# Refining an antibody Fv against a RusA family endodeoxyribonuclease

The target is a RusA family crossover junction endodeoxyribonuclease from Actinomycetes.

Target sequence: MTTFFVPGRPTAQGSKRHVGGGRMIEASIYLKPWRKTIAEVATHHRARDAALFPDQALAVDLEFVVNRPKYAIGKLLPAIKRSTGDIDKLTRAVLDGLTGICYRDDSQVTALTARKRLAAPGEETGVWITYRRDNTHLEQDTPCVTPPSAATASPPPSPTTTPVP

Starting Fv, numbered sequentially along each chain: VH: EVQLQQSGAELARPGASVKLSCKASGYNFSVEYMQWVKQRPGQGLEWIGAIFAVNDWIRYIQNFKGKATLTADKSSSTAYMQLSSLASEDSAVYYCARELQTDRRKIVDYWGQGTSVTVSS VL: DIVMTQSPASLSMAIGEKVTIRCITSTDISDILNWYQQKPGEPPKLLISEASKLQPGVPSRFSSSGYGTDFVFTIENMLSEDVADYYCLQTHSGLLTFGGGTKLEIK

A model of the two together, with the target as the first chain:
């Protein structure tokens, strides 16, 4: 199990931003530096793991710490303003940043949790990343049962004669 | 082995600026925080700020905003702190220190030898 | 800012006596607290991390415990080489805070 922090401004992947005057720009202006930061930090921390297996199922937990605006100081508020980003798009950026470093392909991620919150006073913004083996598949006691009649399992459709009003 | 080698003593006049350096070796400089700490003669330790070199992510304590400017050069593994508008209260020893971030533990484990700054008229 | 209240500010002890230094924080910092020793003309040296984890090469007469807001640092059987200033440091927030320090002297 490896846990590390990537400081910075969490940035959504695949979002476009309106910049006034009817113009749109790719959020990718900020995304590439963010993903680079994720990759460099992850590369450093991956070197401390005992093993990384290319076919291993992995569980990933993410905790996004986003900027606390001045109006929220001293208040218990959730991170729900549009400027804090959509959690699925924030997550996509992180998973892409970890690909080829913590795992070969994000299809190996079989369990995923993500939380988004405002930074506490003095707390750094960024993302806490935890990844570990996901051995849930080894905890099943019930084998998959294929009925012997699978080749004959086509219950006849009930013929339905619709009365005409 | 981890080492932090700081630049030599500075003698400056009031109103001037000095730039202190801290050269890191033995670890990946860009992915750990570099902390800066002030200690006036006979006084305790006072945190100034920190820099994360990968993305120039910088934090300062309020008292040092505008006084201290932190930068880093990843290619030379060197952190810098510039002190501006020097006054007598800026006379102190300044330390750099590495903060290791593992499992949310945030351990400040290695310190430079310190750089003495003396401000005299 | 997390306020760190370290006590006592100074302490005179005889060789062989037990030294106790306390650090109280204004906010719950879990176990994210470090203890440092500083001798004259030297930088601080990390003795204990994570409130209780003794660093390699540090004698076992040094120890610490605590969680949340109340932390205690102890030297069993003080020796003359333990004369130094001691500091706690919280690294729980991105704005680090030192305790005010404790000057330890031989009686």
């Amino acid at each position: 199990m490896t846990t590390f922090f990537v400081p910075g401004r969490p940035t959504a992947q695949g979002s476009k931003r309106h910049v006034g005057g009817g113009r749109m720009i790719e959020a990718s202006i900020y995304l590439k530096p963010w993903r680079k930061t994720i990759a460099e930090v992850a590369t450093h921390h991956r070197a401390r793991d005992a093993a990384l297996f290319p076919d291993q199922a992995l569980a990933v937990d993410l905790e996004f710490v986003v900027n606390r605006p001045k109006y929220a100081i001293g208040k218990l508020l959730p991170a729900i303003k549009r400027s804090t980003g959509d959690i699925d798009k924030l997550t996509r950026a992180v998973l892409d940043g970890l690909t080829g470093i913590c795992y070969r392909d994000d299809s190996q991620v079989t369990a995923l949790t993500a939380r988004k919150r405002l930074a506490a006073p003095g707390e750094e913004t960024g993302v806490w990343i935890t990844y570990r083996r996901d051995n849930t598949h080894l905890e099943q006691d019930t084998p998959c049962v294929t009925p012997p009649s699978a080749a004959t399992a086509s219950p006849p459709p009930s013929p339905t004669t619709t009365p005409v009003p | 082995e981890v080492q932090l080698q700081q630049s030599g003593a500075e003698l400056a006049r009031p109103g001037a600026s000095v730039k202190l350096s801290c050269k890191a070796s033995g670890y990946n400089f860009s992915v750990e925080y570099m902390q800066w700490v002030k200690q006036r003669p006979g006084q305790g330790l006072e945190w100034i700020g920190a820099i994360f070199a990968v993305n120039d992510w910088i934090r300062y304590i309020q008292n040092f905003k505008g006084k201290a400017t932190l930068t880093a050069d990843k290619s030379s593994s060197t952190a810098y702190m510039q002190l501006s508008s020097l006054a007598s209260e800026d006379s102190a020893v300044y330390y750099c220190a590495r903060e290791l971030q593992t499992d949310r533990r945030k351990i400040v484990d290695y310190w430079g030898q310190g750089t003495s700054v003396t401000v005299s008229s | 800012d997390i306020v760190m209240t370290q006590s006592p500010a100074s302490l005179s002890m005889a060789i062989g006596e037990k030294v106790t230094i306390r650090c109280i924080t204004s906010t719950d910092i879990s176990d994210i607290l470090n203890w440092y020793q500083q001798k004259p003309g030297e930088p601080p040296k990390l003795l204990i991390s994570e409130a209780s984890k003794l660093q390699p090469g540090v004698p076992s007469r040094f120890s610490s415990s605590g969680y949340g807001t109340d932390f205690v640092f102890t030297i069993e059987n003080m020796l003359s080489e333990d004369v130094a200033d001691y500091y706690c440091l919280q690294t729980h927030s991105g704005l680090l805070t030192f305790g005010g320090g404790t000057k330890l002297e031989i009686k």

All structures and binding outcomes here are computational predictions, and none was measured.

## The heavy loops around target Pro7

The first step was heavy Asn55Leu, in CDR-H2. The asparagine hydrogen-bonded to the backbone of target Pro7 and rested against target Thr37, on a helix. The replacement appeared severely detrimental to predicted binding. The variant could not be placed reliably on the target. Leucine is similar in size but cannot donate a side-chain hydrogen bond, so it probably left the Pro7 carbonyl without a partner.

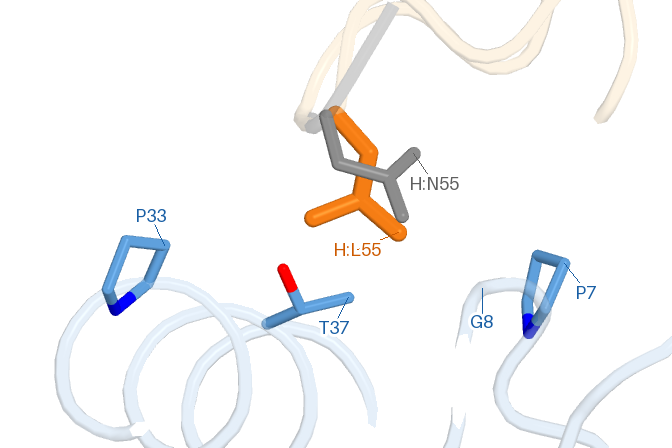
Heavy Asn55Leu laid onto the earlier pose, with the old side chain gray, the new one orange, and target Pro7, Gly8, Pro33 and Thr37 blue. Each close-up shows one of several predicted models, with close polar atoms joined by dashes; the text goes by what most predictions agree on, which may be fewer bonds.

Next came heavy Tyr33Phe, in CDR-H1. The tyrosine lay against target Pro7 and Glu124 and hydrogen-bonded to the latter. For this binder, the replacement helped predicted binding, and it was carried forward. Phenylalanine kept both packing contacts without the hydrogen bond, while target His44 lost a bond to heavy Glu32 and gained contact with heavy Asn28. The ring seemed to matter more than the hydroxyl, which may not have repaid the cost of shedding water.

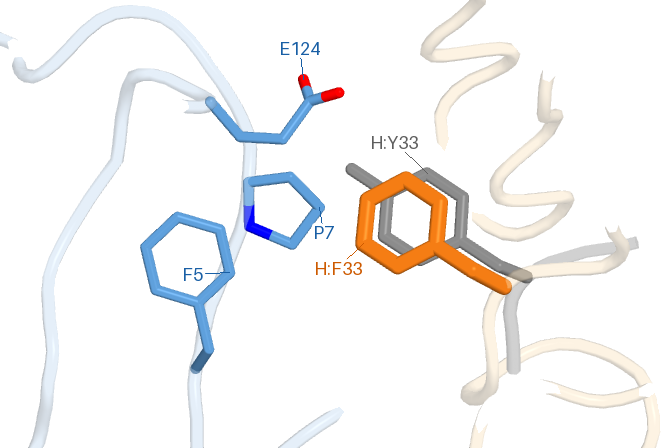
Heavy Tyr33Phe with target Phe5, Pro7 and Glu124.

Heavy Asn55Tyr again replaced the side chain touching target Pro7 and Thr37. Relative to the best design so far, it was predicted to bind far worse. No trustworthy complex emerged. Tyrosine can donate a hydrogen bond, but its hydroxyl probably reached too far to stand in for the short amide.

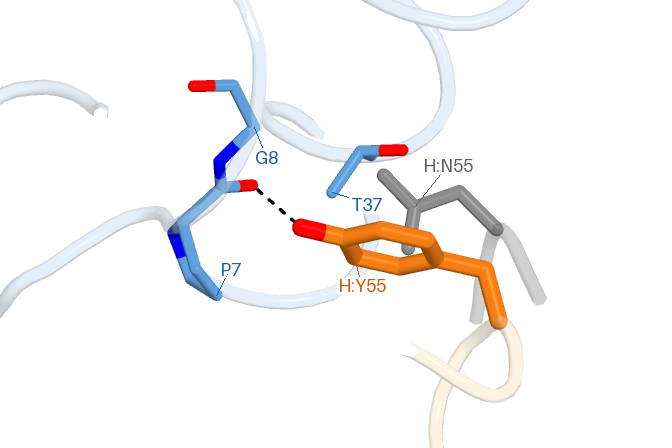
Heavy Asn55Tyr with target Pro7, Gly8 and Thr37.

## CDR-H2 and its partners across the interface

The fourth step combined heavy Val54Ala with light Gly94Ala. The valine touched target Thr37 and Glu40, and the glycine, in CDR-L3, made a backbone-to-backbone hydrogen bond with target Gly122. The pair appeared beneficial to modelled binding, and both were kept.

Heavy Ala54 only grazed target Glu40. Light Ala94 kept the backbone bond and added contact with target Glu124, while light Ser93 gained a bond to the Gly122 backbone and light Leu95 lost touch with that residue. A closer fit to this target loop or less crowding at the helix could explain the gain, but neither replacement was tried alone.

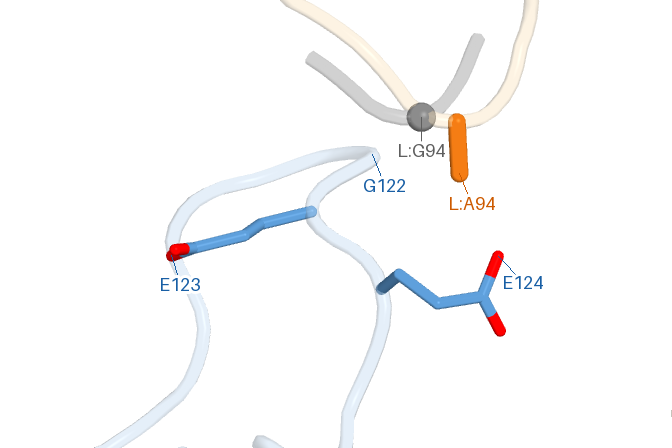
Light Gly94Ala with target Gly122, Glu123 and Glu124.

Heavy Glu32Gln and Trp57Ser followed. In the best design so far, the glutamate was again hydrogen-bonded to target His44, and the tryptophan covered target Pro7 and Gly8 and bonded to Glu124. The pair hindered computed binding and was dropped. Heavy Gln32 retained its bond, but Ser57 merely brushed target Glu124, and heavy Arg59 lost its packing there. Removing the broad indole ring was the likelier cause, although it was not isolated.

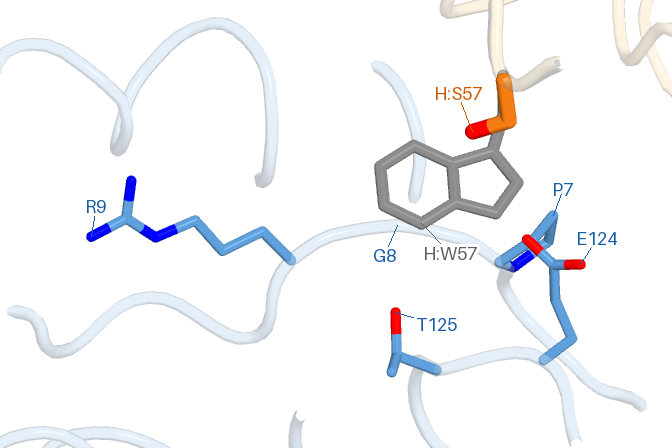
Heavy Trp57Ser with target Pro7, Gly8, Arg9, Glu124 and Thr125.

The sixth step paired heavy Phe52Leu with Asn55Asp. The phenylalanine sat against target Pro7 and Val41, and the asparagine still bonded to the Pro7 backbone. Compared with the best design so far, predicted binding was much worse. The variant found no dependable position. Aspartate has asparagine's shape but normally cannot donate to a carbonyl, and leucine offers less surface than a ring, so either could have contributed.

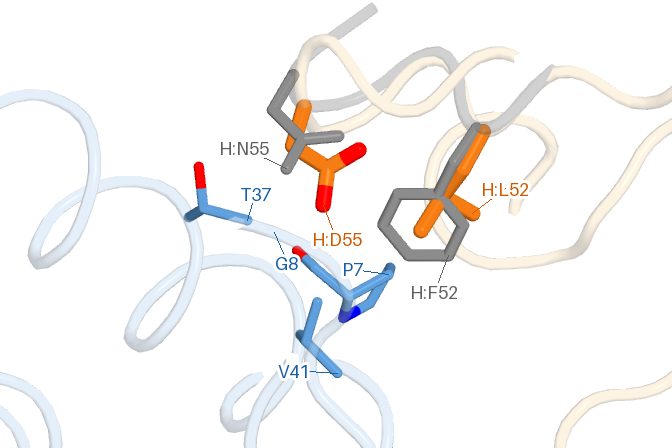
Heavy Asn55Asp and Phe52Leu laid onto the earlier pose, with target Pro7, Gly8, Thr37 and Val41.

Heavy Asn55Leu then returned alongside heavy Arg104Ser, in CDR-H3. The asparagine held its Pro7 and Thr37 contacts, while the arginine formed a salt bridge with target Glu63 and leaned on target Trp128. The combination appeared highly detrimental to predicted binding. Its placement was again uncertain. Because Asn55Leu had done this alone, the step revealed little about the arginine.

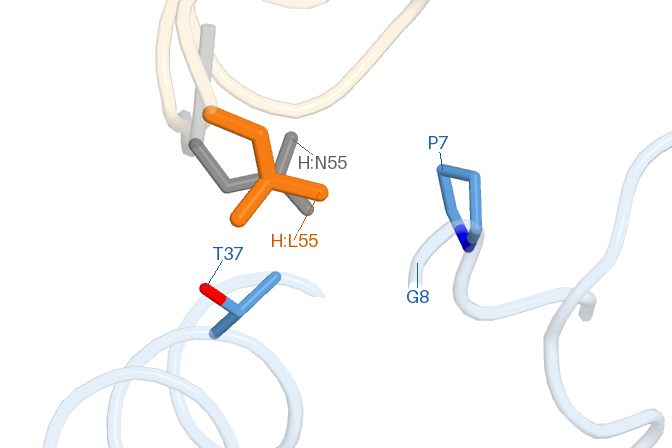
Heavy Asn55Leu with target Pro7, Gly8 and Thr37.

## CDR-H1 and the target helix

The eighth step made heavy Asn28Ser and Val31Ile. The asparagine touched target His44, and the valine lay along target Glu40, Val41 and His44. For this binder, the pair was neutral in predicted binding and was not kept. Serine preserved its contact and added a hydrogen bond to His44, and isoleucine met the same residues as valine. Such a bond may have been worth little more than one to water.

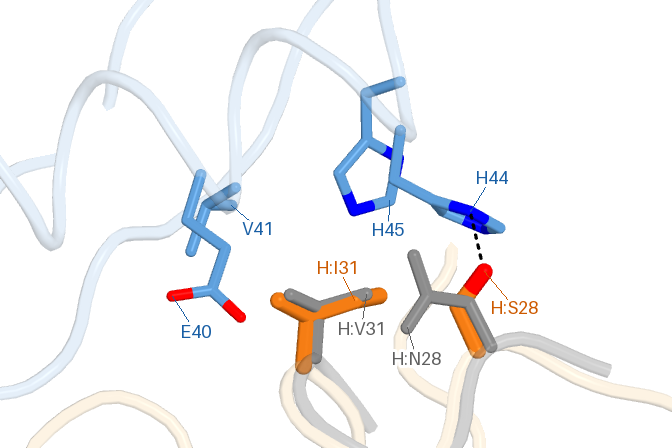
Heavy Val31Ile and Asn28Ser with target Glu40, Val41, His44 and His45.

Heavy Asn28Leu changed the same neighbor of target His44 by itself. It was expected to bind about as well as the best design so far, which stayed in place. Leucine also touched His44, suggesting that this position accepted polar and nonpolar side chains alike.

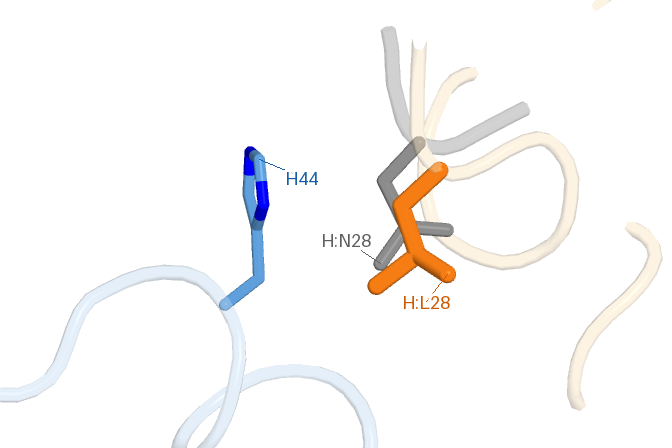
Heavy Asn28Leu with target His44.

## CDR-H3 and the flanks of the site

The tenth step was heavy Asp103Gly. The aspartate's backbone had originally bonded to target Thr3, on a strand, but the residue now only skimmed it. The replacement appeared beneficial to computed binding and was carried forward. Glycine made only faint contact with target Thr3 and Trp128, which did not explain the gain. Extra backbone freedom or the removal of an unpaired charge may have helped.

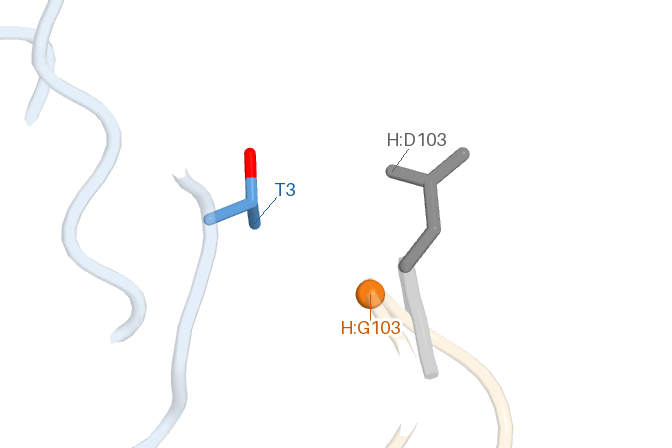
Heavy Asp103Gly with target Thr3.

Heavy Ala53Pro and Gln101Tyr came next. The alanine had no lasting target contact, whereas the glutamine lay against target Phe4 and Phe5 and bonded to the Phe5 backbone. The pair was neutral for modelled binding and was set aside. Proline also stayed clear of the target, and tyrosine touched Phe5 and Trp128 without the bond. Heavy Arg104 came near the like-charged target Arg117, and heavy Trp57 lost contact with target Pro7. Gains and losses may have cancelled.

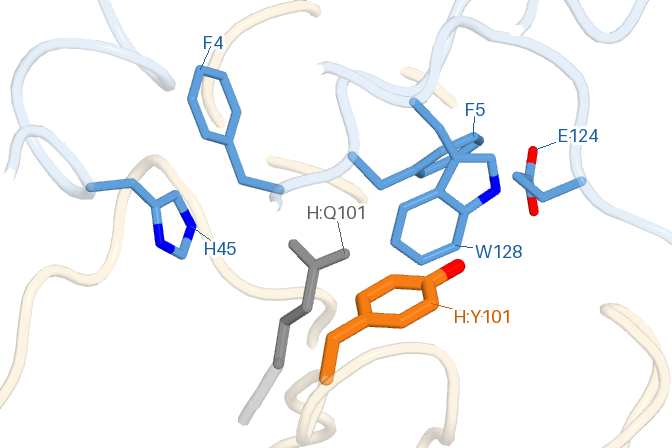
Heavy Gln101Tyr with target Phe4, Phe5, His45, Glu124 and Trp128.

Heavy Ser30Ala removed the hydroxyl from a CDR-H1 residue that just reached target Glu40. Relative to the best design so far, predicted binding was about the same, so serine stayed. Alanine made no persistent contact, suggesting that the original one had contributed little.

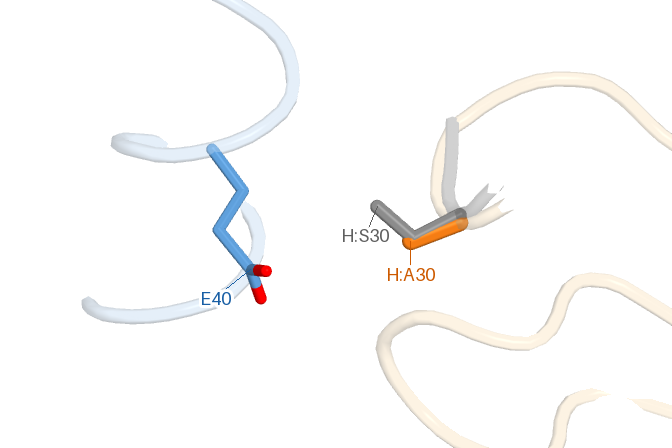
Heavy Ser30Ala with target Glu40.

Heavy Gln101Tyr was then tried alone, again replacing the partner of target Phe4 and Phe5. It appeared inconsequential for predicted binding and was not adopted. Tyrosine once more met target Phe5 and Trp128, so aromatic packing plausibly made up for the lost backbone bond and Phe4 contact.

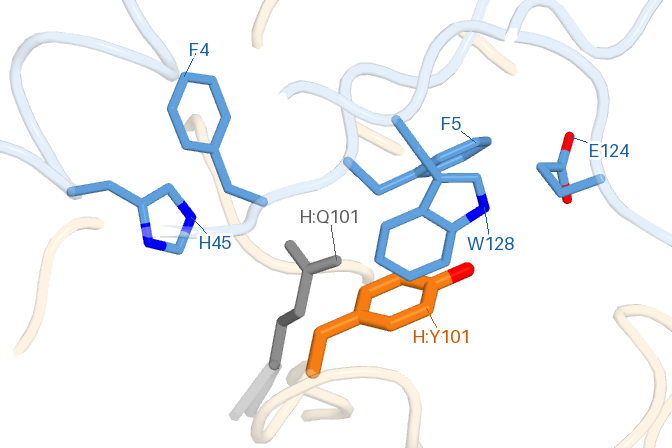
Heavy Gln101Tyr with target Phe4, Phe5, His45, Glu124 and Trp128.

## Neighboring positions in CDR-L3 and CDR-H3

Light Thr91Val changed a residue with no regular target contact. For this binder, it was neutral in computed binding and was left out. The similarly shaped valine did not engage the target either, and heavy Trp57 lost its contact with target Pro7 at no evident cost.

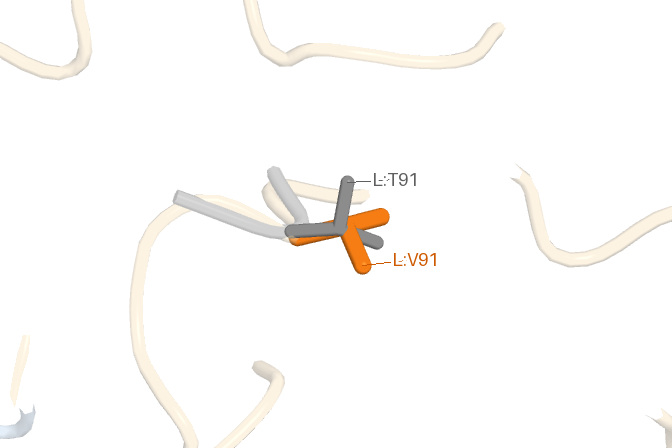
Light Thr91Val, with no target residue near enough to draw.

Light His92Lys put a positive charge at the next position, which also lacked a stable contact. Predicted binding roughly matched the best design so far, and histidine remained. Lysine found no partner, probably because it lay too far from the target.

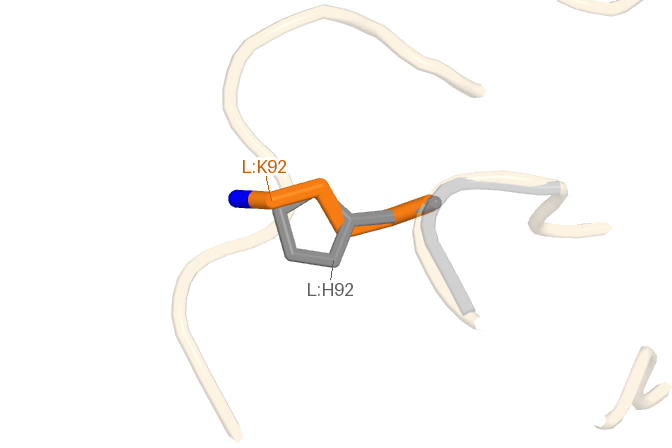
Light His92Lys, with no target residue near enough to draw.

Heavy Lys106Arg exchanged a CDR-H3 lysine that had no consistent hold on the target. It appeared inconsequential for modelled binding and was not retained. Arginine preserved the charge and likewise formed no lasting contact.

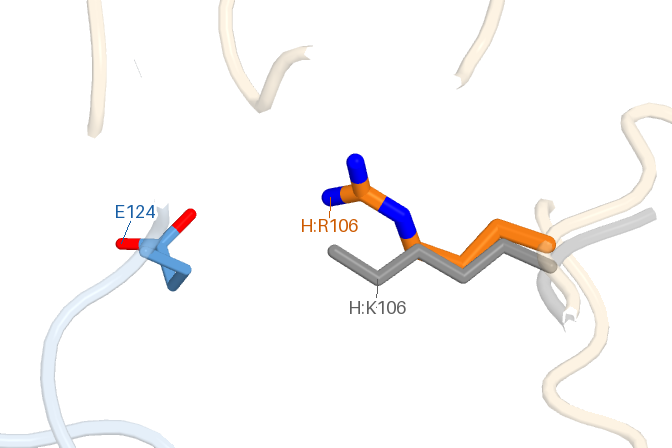
Heavy Lys106Arg with target Glu124.

## What the target wants from a binder

The best design overall carried heavy Tyr33Phe, Val54Ala and Asp103Gly with light Gly94Ala. It was predicted to bind far better than the starting Fv, with a confidently modelled interface.

Final sequence: VH: EVQLQQSGAELARPGASVKLSCKASGYNFSVEFMQWVKQRPGQGLEWIGAIFAANDWIRYIQNFKGKATLTADKSSSTAYMQLSSLASEDSAVYYCARELQTGRRKIVDYWGQGTSVTVSS VL: DIVMTQSPASLSMAIGEKVTIRCITSTDISDILNWYQQKPGEPPKLLISEASKLQPGVPSRFSSSGYGTDFVFTIENMLSEDVADYYCLQTHSALLTFGGGTKLEIK

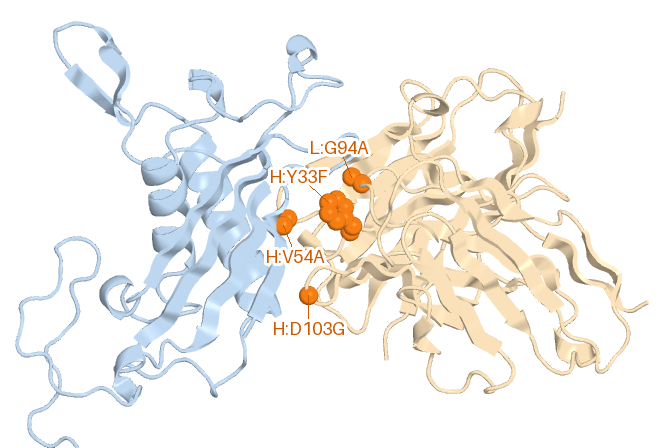
The final complex, with the target pale blue, the binder pale orange and side chains that differ from the start as orange spheres.

The predictions favored aromatic rings around target Pro7, supplied by heavy Phe33, Phe52 and Trp57, and a short hydrogen-bond donor, heavy Asn55, at its backbone. They also favored glycine at heavy 103 and, as a pair, alanines at heavy 54 and light 94, with light Ser93 and Ala94 bonding to the target Gly122 backbone.

Salt bridges from heavy Arg59 to target Glu124 and heavy Arg104 to target Glu63 persisted, although their worth was never isolated. Heavy Val31 and Glu32 met the target helix, and heavy 101 accepted either glutamine or tyrosine beside target Phe5.

Above all, the predictions argued against replacing heavy Asn55, since every variant lacking it fared far worse. Shrinking heavy Trp57 also looked risky, and the replacements tried at peripheral positions offered no predicted gain.